The target is a phage tail fibre protein N-terminal domain-containing protein.

Target sequence: MSVEKNKNVIITKKAREKLVKARAGAIQLPKIAGMAFGNGGVEADGTVKPPIDTQNGLTNELFRKEVDGYSFPADTTCRYECTLAENELVGEEISEIGLYDEEGDIVCIKTFMRKGKDDDVEQTYTLDDIF

Starting nanobody, numbered sequentially along the chain like the target: QVQLVESGGGVVQTGDSLMLSCTVSGHISSSNPMGWFRQTPRKQREFVAAIIGSSGYPIYGNSVKGRFTVSRDNAKNMVYLRMNSLKPEDTAVYFCAVGEKPYGRFTAPENYDYWGQGTQVTVSS

In silico complex, binder last:
Amino acid sequence: MSVEKNKNVIITKKAREKLVKARAGAIQLPKIAGMAFGNGGVEADGTVKPPIDTQNGLTNELFRKEVDGYSFPADTTCRYECTLAENELVGEEISEIGLYDEEGDIVCIKTFMRKGKDDDVEQTYTLDDIF
Amino acid sequence: QVQLVESGGGVVQTGDSLMLSCTVSGHISSSNPMGWFRQTPRKQREFVAAIIGSSGYPIYGNSVKGRFTVSRDNAKNMVYLRMNSLKPEDTAVYFCAVGEKPYGRFTAPENYDYWGQGTQVTVSS
Repeated sequence: MSVEKNKNVIITKKAREKLVKARAGAIQLPKIAGMAFGNGGVEADGTVKPPIDTQNGLTNELFRKEVDGYSFPADTTCRYECTLAENELVGEEISEIGLYDEEGDIVCIKTFMRKGKDDDVEQTYTLDDIF
Repeated sequence: QVQLVESGGGVVQTGDSLMLSCTVSGHISSSNPMGWFRQTPRKQREFVAAIIGSSGYPIYGNSVKGRFTVSRDNAKNMVYLRMNSLKPEDTAVYFCAVGEKPYGRFTAPENYDYWGQGTQVTVSS
């Protein structure tokens, strides 16, 4: 079984640095705390922009909140879930999300086509931390 | 109990640079947002910049992108705002702020719980 890289999903360089240091015993690996949301995941024409692994955050972060929970859909995959409430990010066009850890650093980023947020709906996002 | 003291304000000319400093006393986690806001007498507080996380990830207001740089010195518990290519429109009282919540909308003043007294920046034409 193989895990294919999605060009629109990355693990950040900062996250990989923390993993290396934690394995060496130099730090404790911070837990994932929440999800960040932005509108910088697309070009002006709507084309999805693949994130680059040297970026330390979203292109234009609008909001972040704690995850609702996590699950393990596969042995090396942790899936995090975060729901935007009816009153959150109303009127925004969301096109990028990231997971952030307890130190506030973005550890992975996913970009996608614009998704509008209306005031009468909740929107649930998932992002997989895959190794 | 977090206390913030801004310094470095003053009177400068259009095109000049200026660096503001904010000394933060008290315990602050790297997950706490640290921000800069500015205000003129008849206007609401405008977001300038914020810095988040141990990596120092910055967020900028549209009016200052490319001209201002926010940075942090963790060892000294200080936050900086380097302001380049200053314009008369940058004239304002500049406030340093820290939020207790590691979430929310970091461009919003309501997300910040501790504020400094402010330092005046005046840009002559």

However plausible they seem, all structures and binding effects here are computed, not measured.

The first variant is S29->G + Y57->T. Binder S29, in CDR1, has no steady contact, while Y57, in CDR2, rests on target N56 and G57 and hydrogen-bonds to the L58 backbone. Engineered into the starting design, our template for now, the pair loosens predicted binding. G29 is equally unengaged, and T57 makes only a hydrogen bond to the N56 backbone. Threonine is probably too short to cover this loop and reach L58.

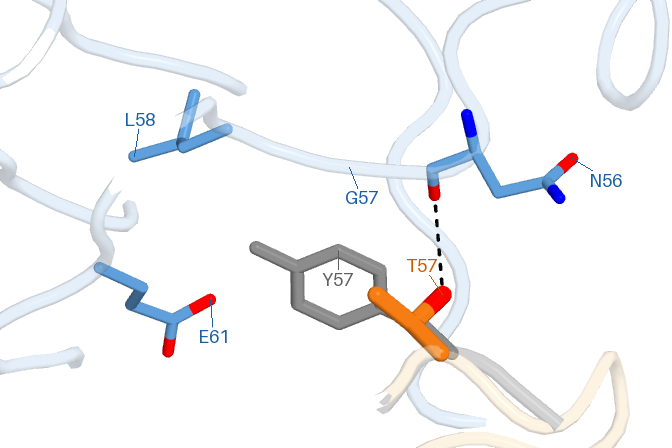
Y57->T beside target N56, G57, L58 and E61, with the old side chain gray, the new one orange and target residues blue. Dashes in these pictures mark polar contacts in a single prediction; the description keeps to bonds found in a majority of the models.

In S30->R + G104->L, the binder's CDR1 serine hydrogen-bonds to the backbone of target E103, and its CDR3 glycine pairs backbone to backbone with target R64. If we introduce both, we see far looser predicted binding. The variant has no reliable placement on the target. Glycine may allow a close approach that leucine obstructs, though the arginine could also contribute.

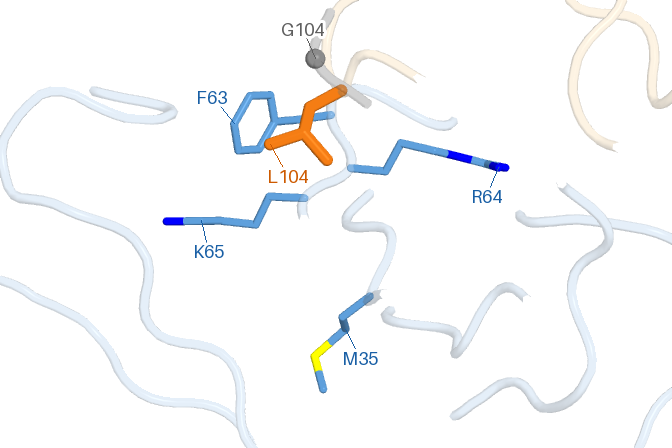
G104->L, laid onto the template's pose, with target M35, F63, R64 and K65.

Y57->F + F106->H alters the binder tyrosine bonded to target L58 and a CDR3 phenylalanine lying against target R64. The pair leaves the binder's predicted hold looser than the template's. F57 touches N56, G57 and L58 but, lacking a hydroxyl, loses the hydrogen bond. H106 contacts E61 and R64, and binder I52 now meets R64. The lost bond may outweigh these additions, or histidine may suit R64 less well.

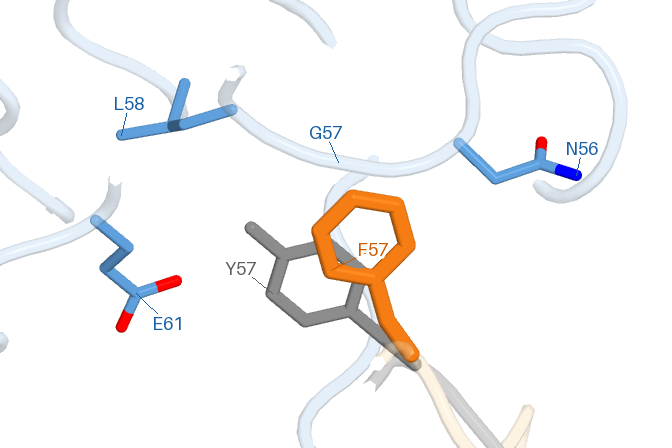
Y57->F with target N56, G57, L58 and E61.

P102->S + Y103->Q changes two neighbours in CDR3: the proline grazes target R64 and Y100, and the tyrosine lies on R64 and E66. Built into the template, these replacements weaken modelled binding. S102 remains marginal, Q103 touches K65 and hydrogen-bonds to the E66 backbone, and binder Y57 gains contact with E61. A flexible amide may be a poor substitute for a broad ring, although losing proline's rigidity could matter too.

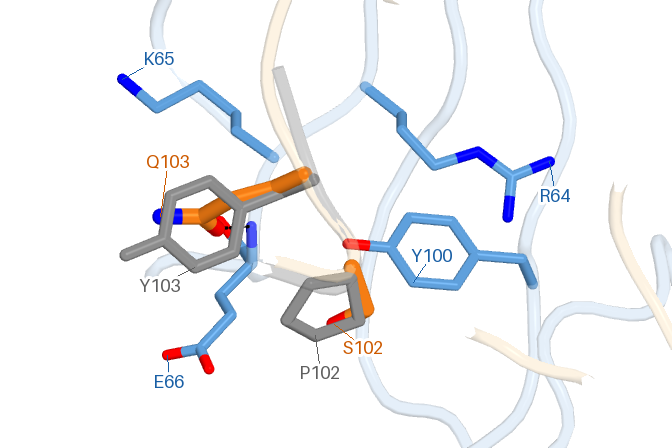
P102->S + Y103->Q with target R64, K65, E66 and Y100.

G104->Y changes only the binder glycine whose backbone pairs with target R64. If we introduce it, we can expect much looser binding. No dependable pose emerges. Since this replacement comes alone, the loss belongs to position 104, which probably lacks room for a ring or needs a backbone shape that glycine adopts most easily.

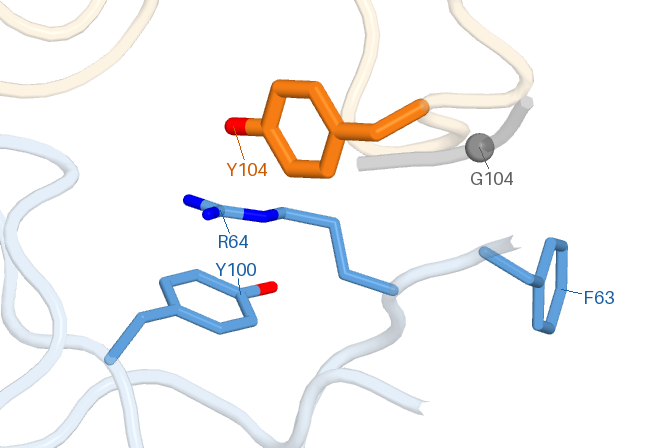
G104->Y, laid onto the template's pose, with target F63, R64 and Y100.

S29->R + R105->H replaces the binder's unengaged serine and a CDR3 arginine that forms a salt bridge with target E92. This leaves the computed hold far looser than the template's. The complex is too uncertain to read contacts from. Histidine is shorter and mostly neutral, so it would hardly keep the bridge, but we cannot tell whether that or the new CDR1 arginine explains the result.

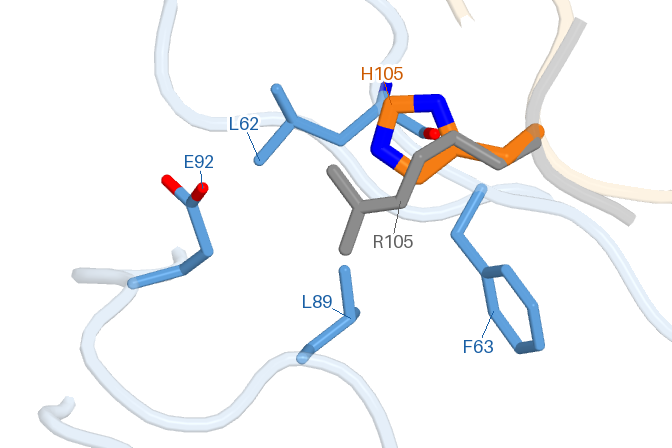
R105->H with target L62, F63, L89 and E92.

R105->Y replaces that same binder arginine, bridged to target E92, on its own. Engineered into the template, it tightens predicted binding. Y105 packs against target F63 and hydrogen-bonds to the L89 backbone. The salt bridge is therefore dispensable: exposed charge pairs compete with water, and tyrosine likely gains more by covering a nonpolar surface while anchoring its hydroxyl. This variant becomes the template.

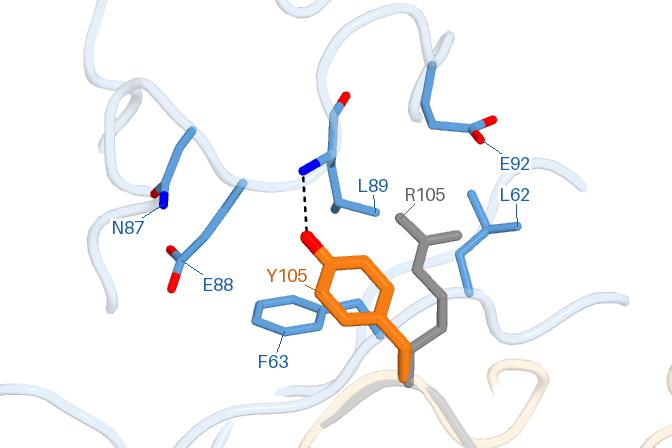
R105->Y with target L62, F63, N87, E88, L89 and E92.

F106->R exchanges the binder ring resting on target R64 for a positive side chain. If we make this replacement, we see much looser modelled binding. R106 gains packing and a salt bridge with E61, plus a backbone hydrogen bond with L62, but its charge sits close to R64. Repulsion, together with the lost ring packing, plausibly outweighs those gains. Added contacts need not improve a design.

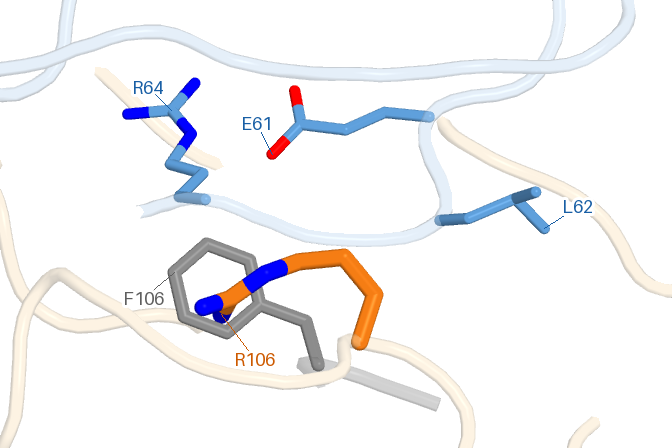
F106->R with target E61, L62 and R64.

G104->P + Y105->F alters the binder glycine paired with target R64 and the tyrosine that engages F63 and L89. Together they leave the predicted hold much weaker than the template's. The binder finds no convincing position. Proline has no backbone NH and restricts the loop's shape, while phenylalanine lacks the hydroxyl for L89, so either could contribute.

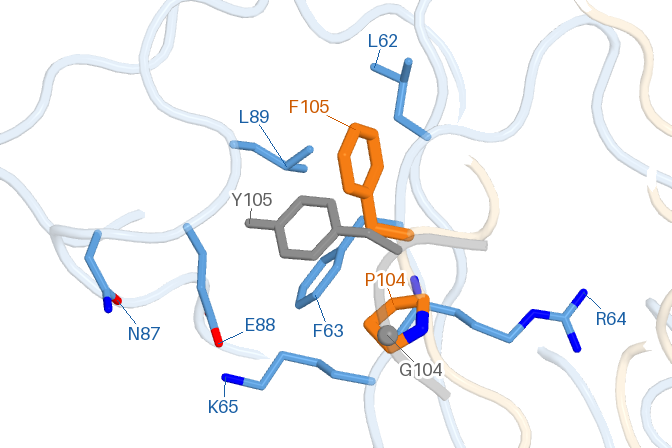
G104->P + Y105->F, laid onto the template's pose, with target L62, F63, R64, K65, N87, E88 and L89.

S55->V + Y57->H lies in CDR2. In the current template, S55 hydrogen-bonds to target D105 through both side chain and backbone, while Y57 touches N56, G57 and E61 and hydrogen-bonds to E61 and the L58 backbone. Built into the template, the pair strengthens predicted binding. V55 keeps the backbone bond and packs against K14, N56 and D105. H57 retains the N56 and G57 contacts and the L58 bond, though both it and binder I59 let go of E61. Valine's added packing may be the gain, with histidine preserving the loop contacts, but their shares cannot be separated. Both are carried into the template.

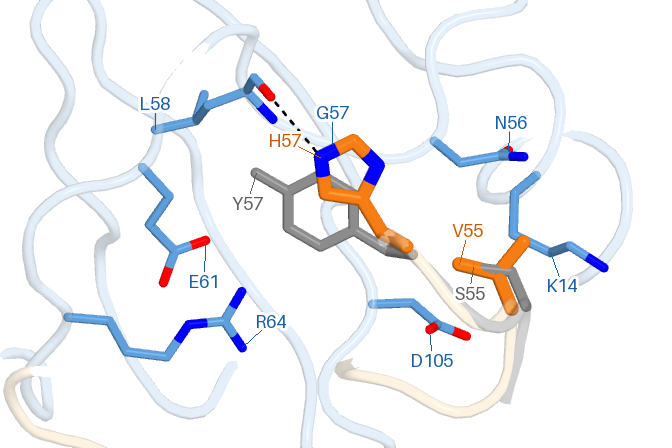
S55->V + Y57->H with target K14, N56, G57, L58, E61, R64 and D105.

P102->T + Y105->G replaces the binder proline that skims target R64 and Y100 and the tyrosine anchored at F63 and L89. If we introduce both, we can expect far looser binding. T102 is still peripheral, G105 only brushes L62 and F63, and binder Y103 loses E66. Removing the ring and its hydrogen bond is the likeliest cause, perhaps compounded by a floppier CDR3.

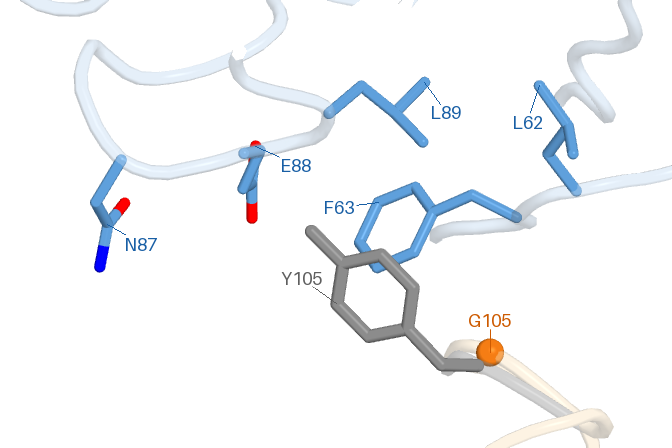
Y105->G with target L62, F63, N87, E88 and L89.

Y103->F removes just the hydroxyl from the binder ring lying on target R64 and E66. It leaves the predicted hold about as it was. F103 makes the same contacts, suggesting that the ring does the work here and the hydroxyl adds little. The template keeps its tyrosine.

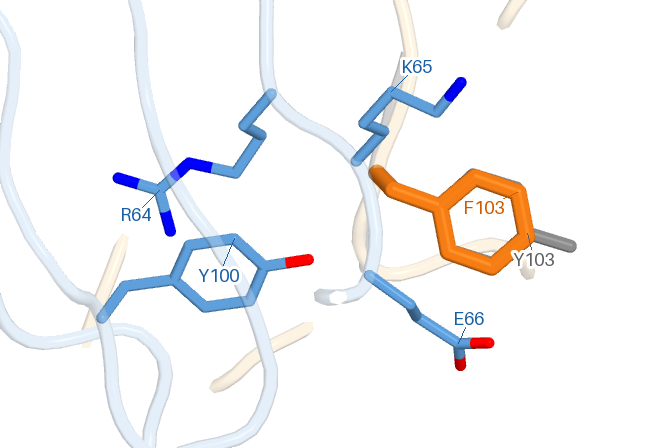
Y103->F with target R64, K65, E66 and Y100.

G104->H returns to the binder glycine paired with the backbone of target R64. Engineered into the template, it greatly loosens computed binding. H104 keeps the backbone bond and touches F63 and K65, while binder Y103 loses E66. Keeping the bond is evidently not enough, and accommodating a side chain may strain the loop or shift its neighbours.

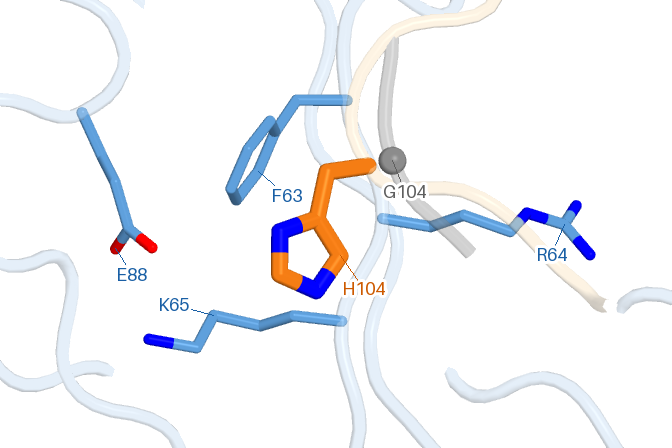
G104->H with target F63, R64, K65 and E88.

In S54->I + H57->L, the CDR2 serine hydrogen-bonds to the backbone of target E103 and to D105, and the histidine lies on N56 and G57 while bonding to L58. If we introduce the pair, we see much weaker predicted binding. No trustworthy pose remains. Neither new side chain can hydrogen-bond, and isoleucine may crowd the acidic loop, but the effect cannot be assigned to one alone.

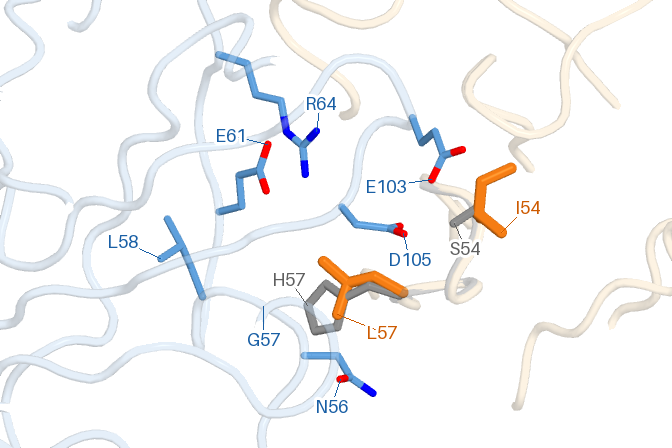
S54->I + H57->L with target N56, G57, L58, E61, R64, E103 and D105.

S31->Y + V55->K enlarges the CDR1 serine touching target E103 and the CDR2 valine set against K14, N56 and D105. The pair leaves the modelled hold far looser than the template's. The binder's placement becomes uncertain. Lysine might be repelled by K14 despite the nearby aspartate, or tyrosine might be too bulky beside E103.

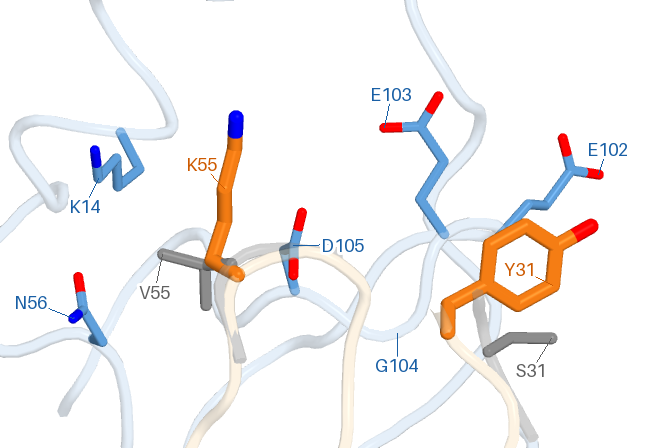
S31->Y + V55->K with target K14, N56, E102, E103, G104 and D105.

G104->E + F106->R replaces two binder residues that meet target R64, one through its backbone and one through its ring. Built into the template, they sharply weaken predicted binding. There is no credible pose to inspect. Glutamate might seem a natural partner for R64, but any such attraction fails to rescue a variant that both gives up the glycine and includes an arginine already unfavorable alone.

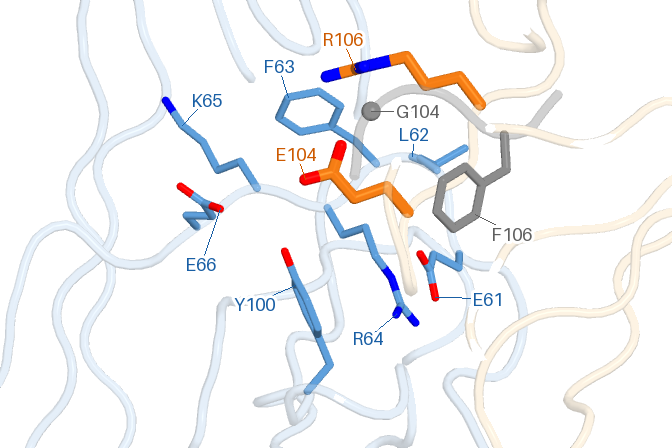
G104->E + F106->R, laid onto the template's pose, with target E61, L62, F63, R64, K65, E66 and Y100.

The best design overall carries S55->V + Y57->H + R105->Y. It is predicted to bind far better than the starting nanobody, with a confidently modelled interface.

Final sequence: QVQLVESGGGVVQTGDSLMLSCTVSGHISSSNPMGWFRQTPRKQREFVAAIIGSVGHPIYGNSVKGRFTVSRDNAKNMVYLRMNSLKPEDTAVYFCAVGEKPYGYFTAPENYDYWGQGTQVTVSS

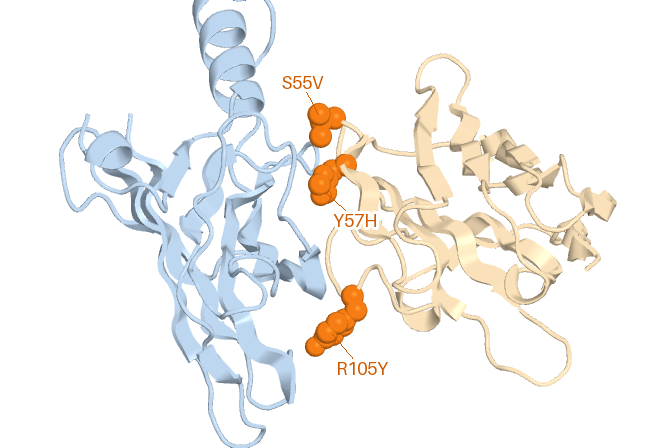
The whole final complex, with the target pale blue, the binder pale orange and the side chains that differ from the start as orange spheres.

The predictions favor a binder whose CDR3 lies closely along the target strand around F63 to E66. There they favor glycine at binder position 104, paired with the R64 backbone and flanked by aromatic residues. Position 103 takes tyrosine or phenylalanine about equally well, tyrosine at 105 covers F63 and bonds to L89, and phenylalanine at 106 rests on R64.

In CDR2, the favored arrangement has a small polar serine at 54 bonding to target E103 and D105, a compact valine at 55 against K14, N56 and D105, and a ring at 57 that can hydrogen-bond to the L58 backbone, as histidine and tyrosine do. Binder S31 adds a contact with E103 from CDR1. These preferences are less certain, because each position changes only alongside another.

The predictions argue most clearly against replacing binder G104 and against a positive charge at 106, beside target R64. More tentatively, they disfavor losing the rings at 103 and 105, removing the hydrogen-bonding side chains at 54 and 57, and placing bulky residues in CDR1. Although this target surface is rich in charges, the modelled gains come with neutral side chains that pack closely and keep or add hydrogen bonds to its backbone.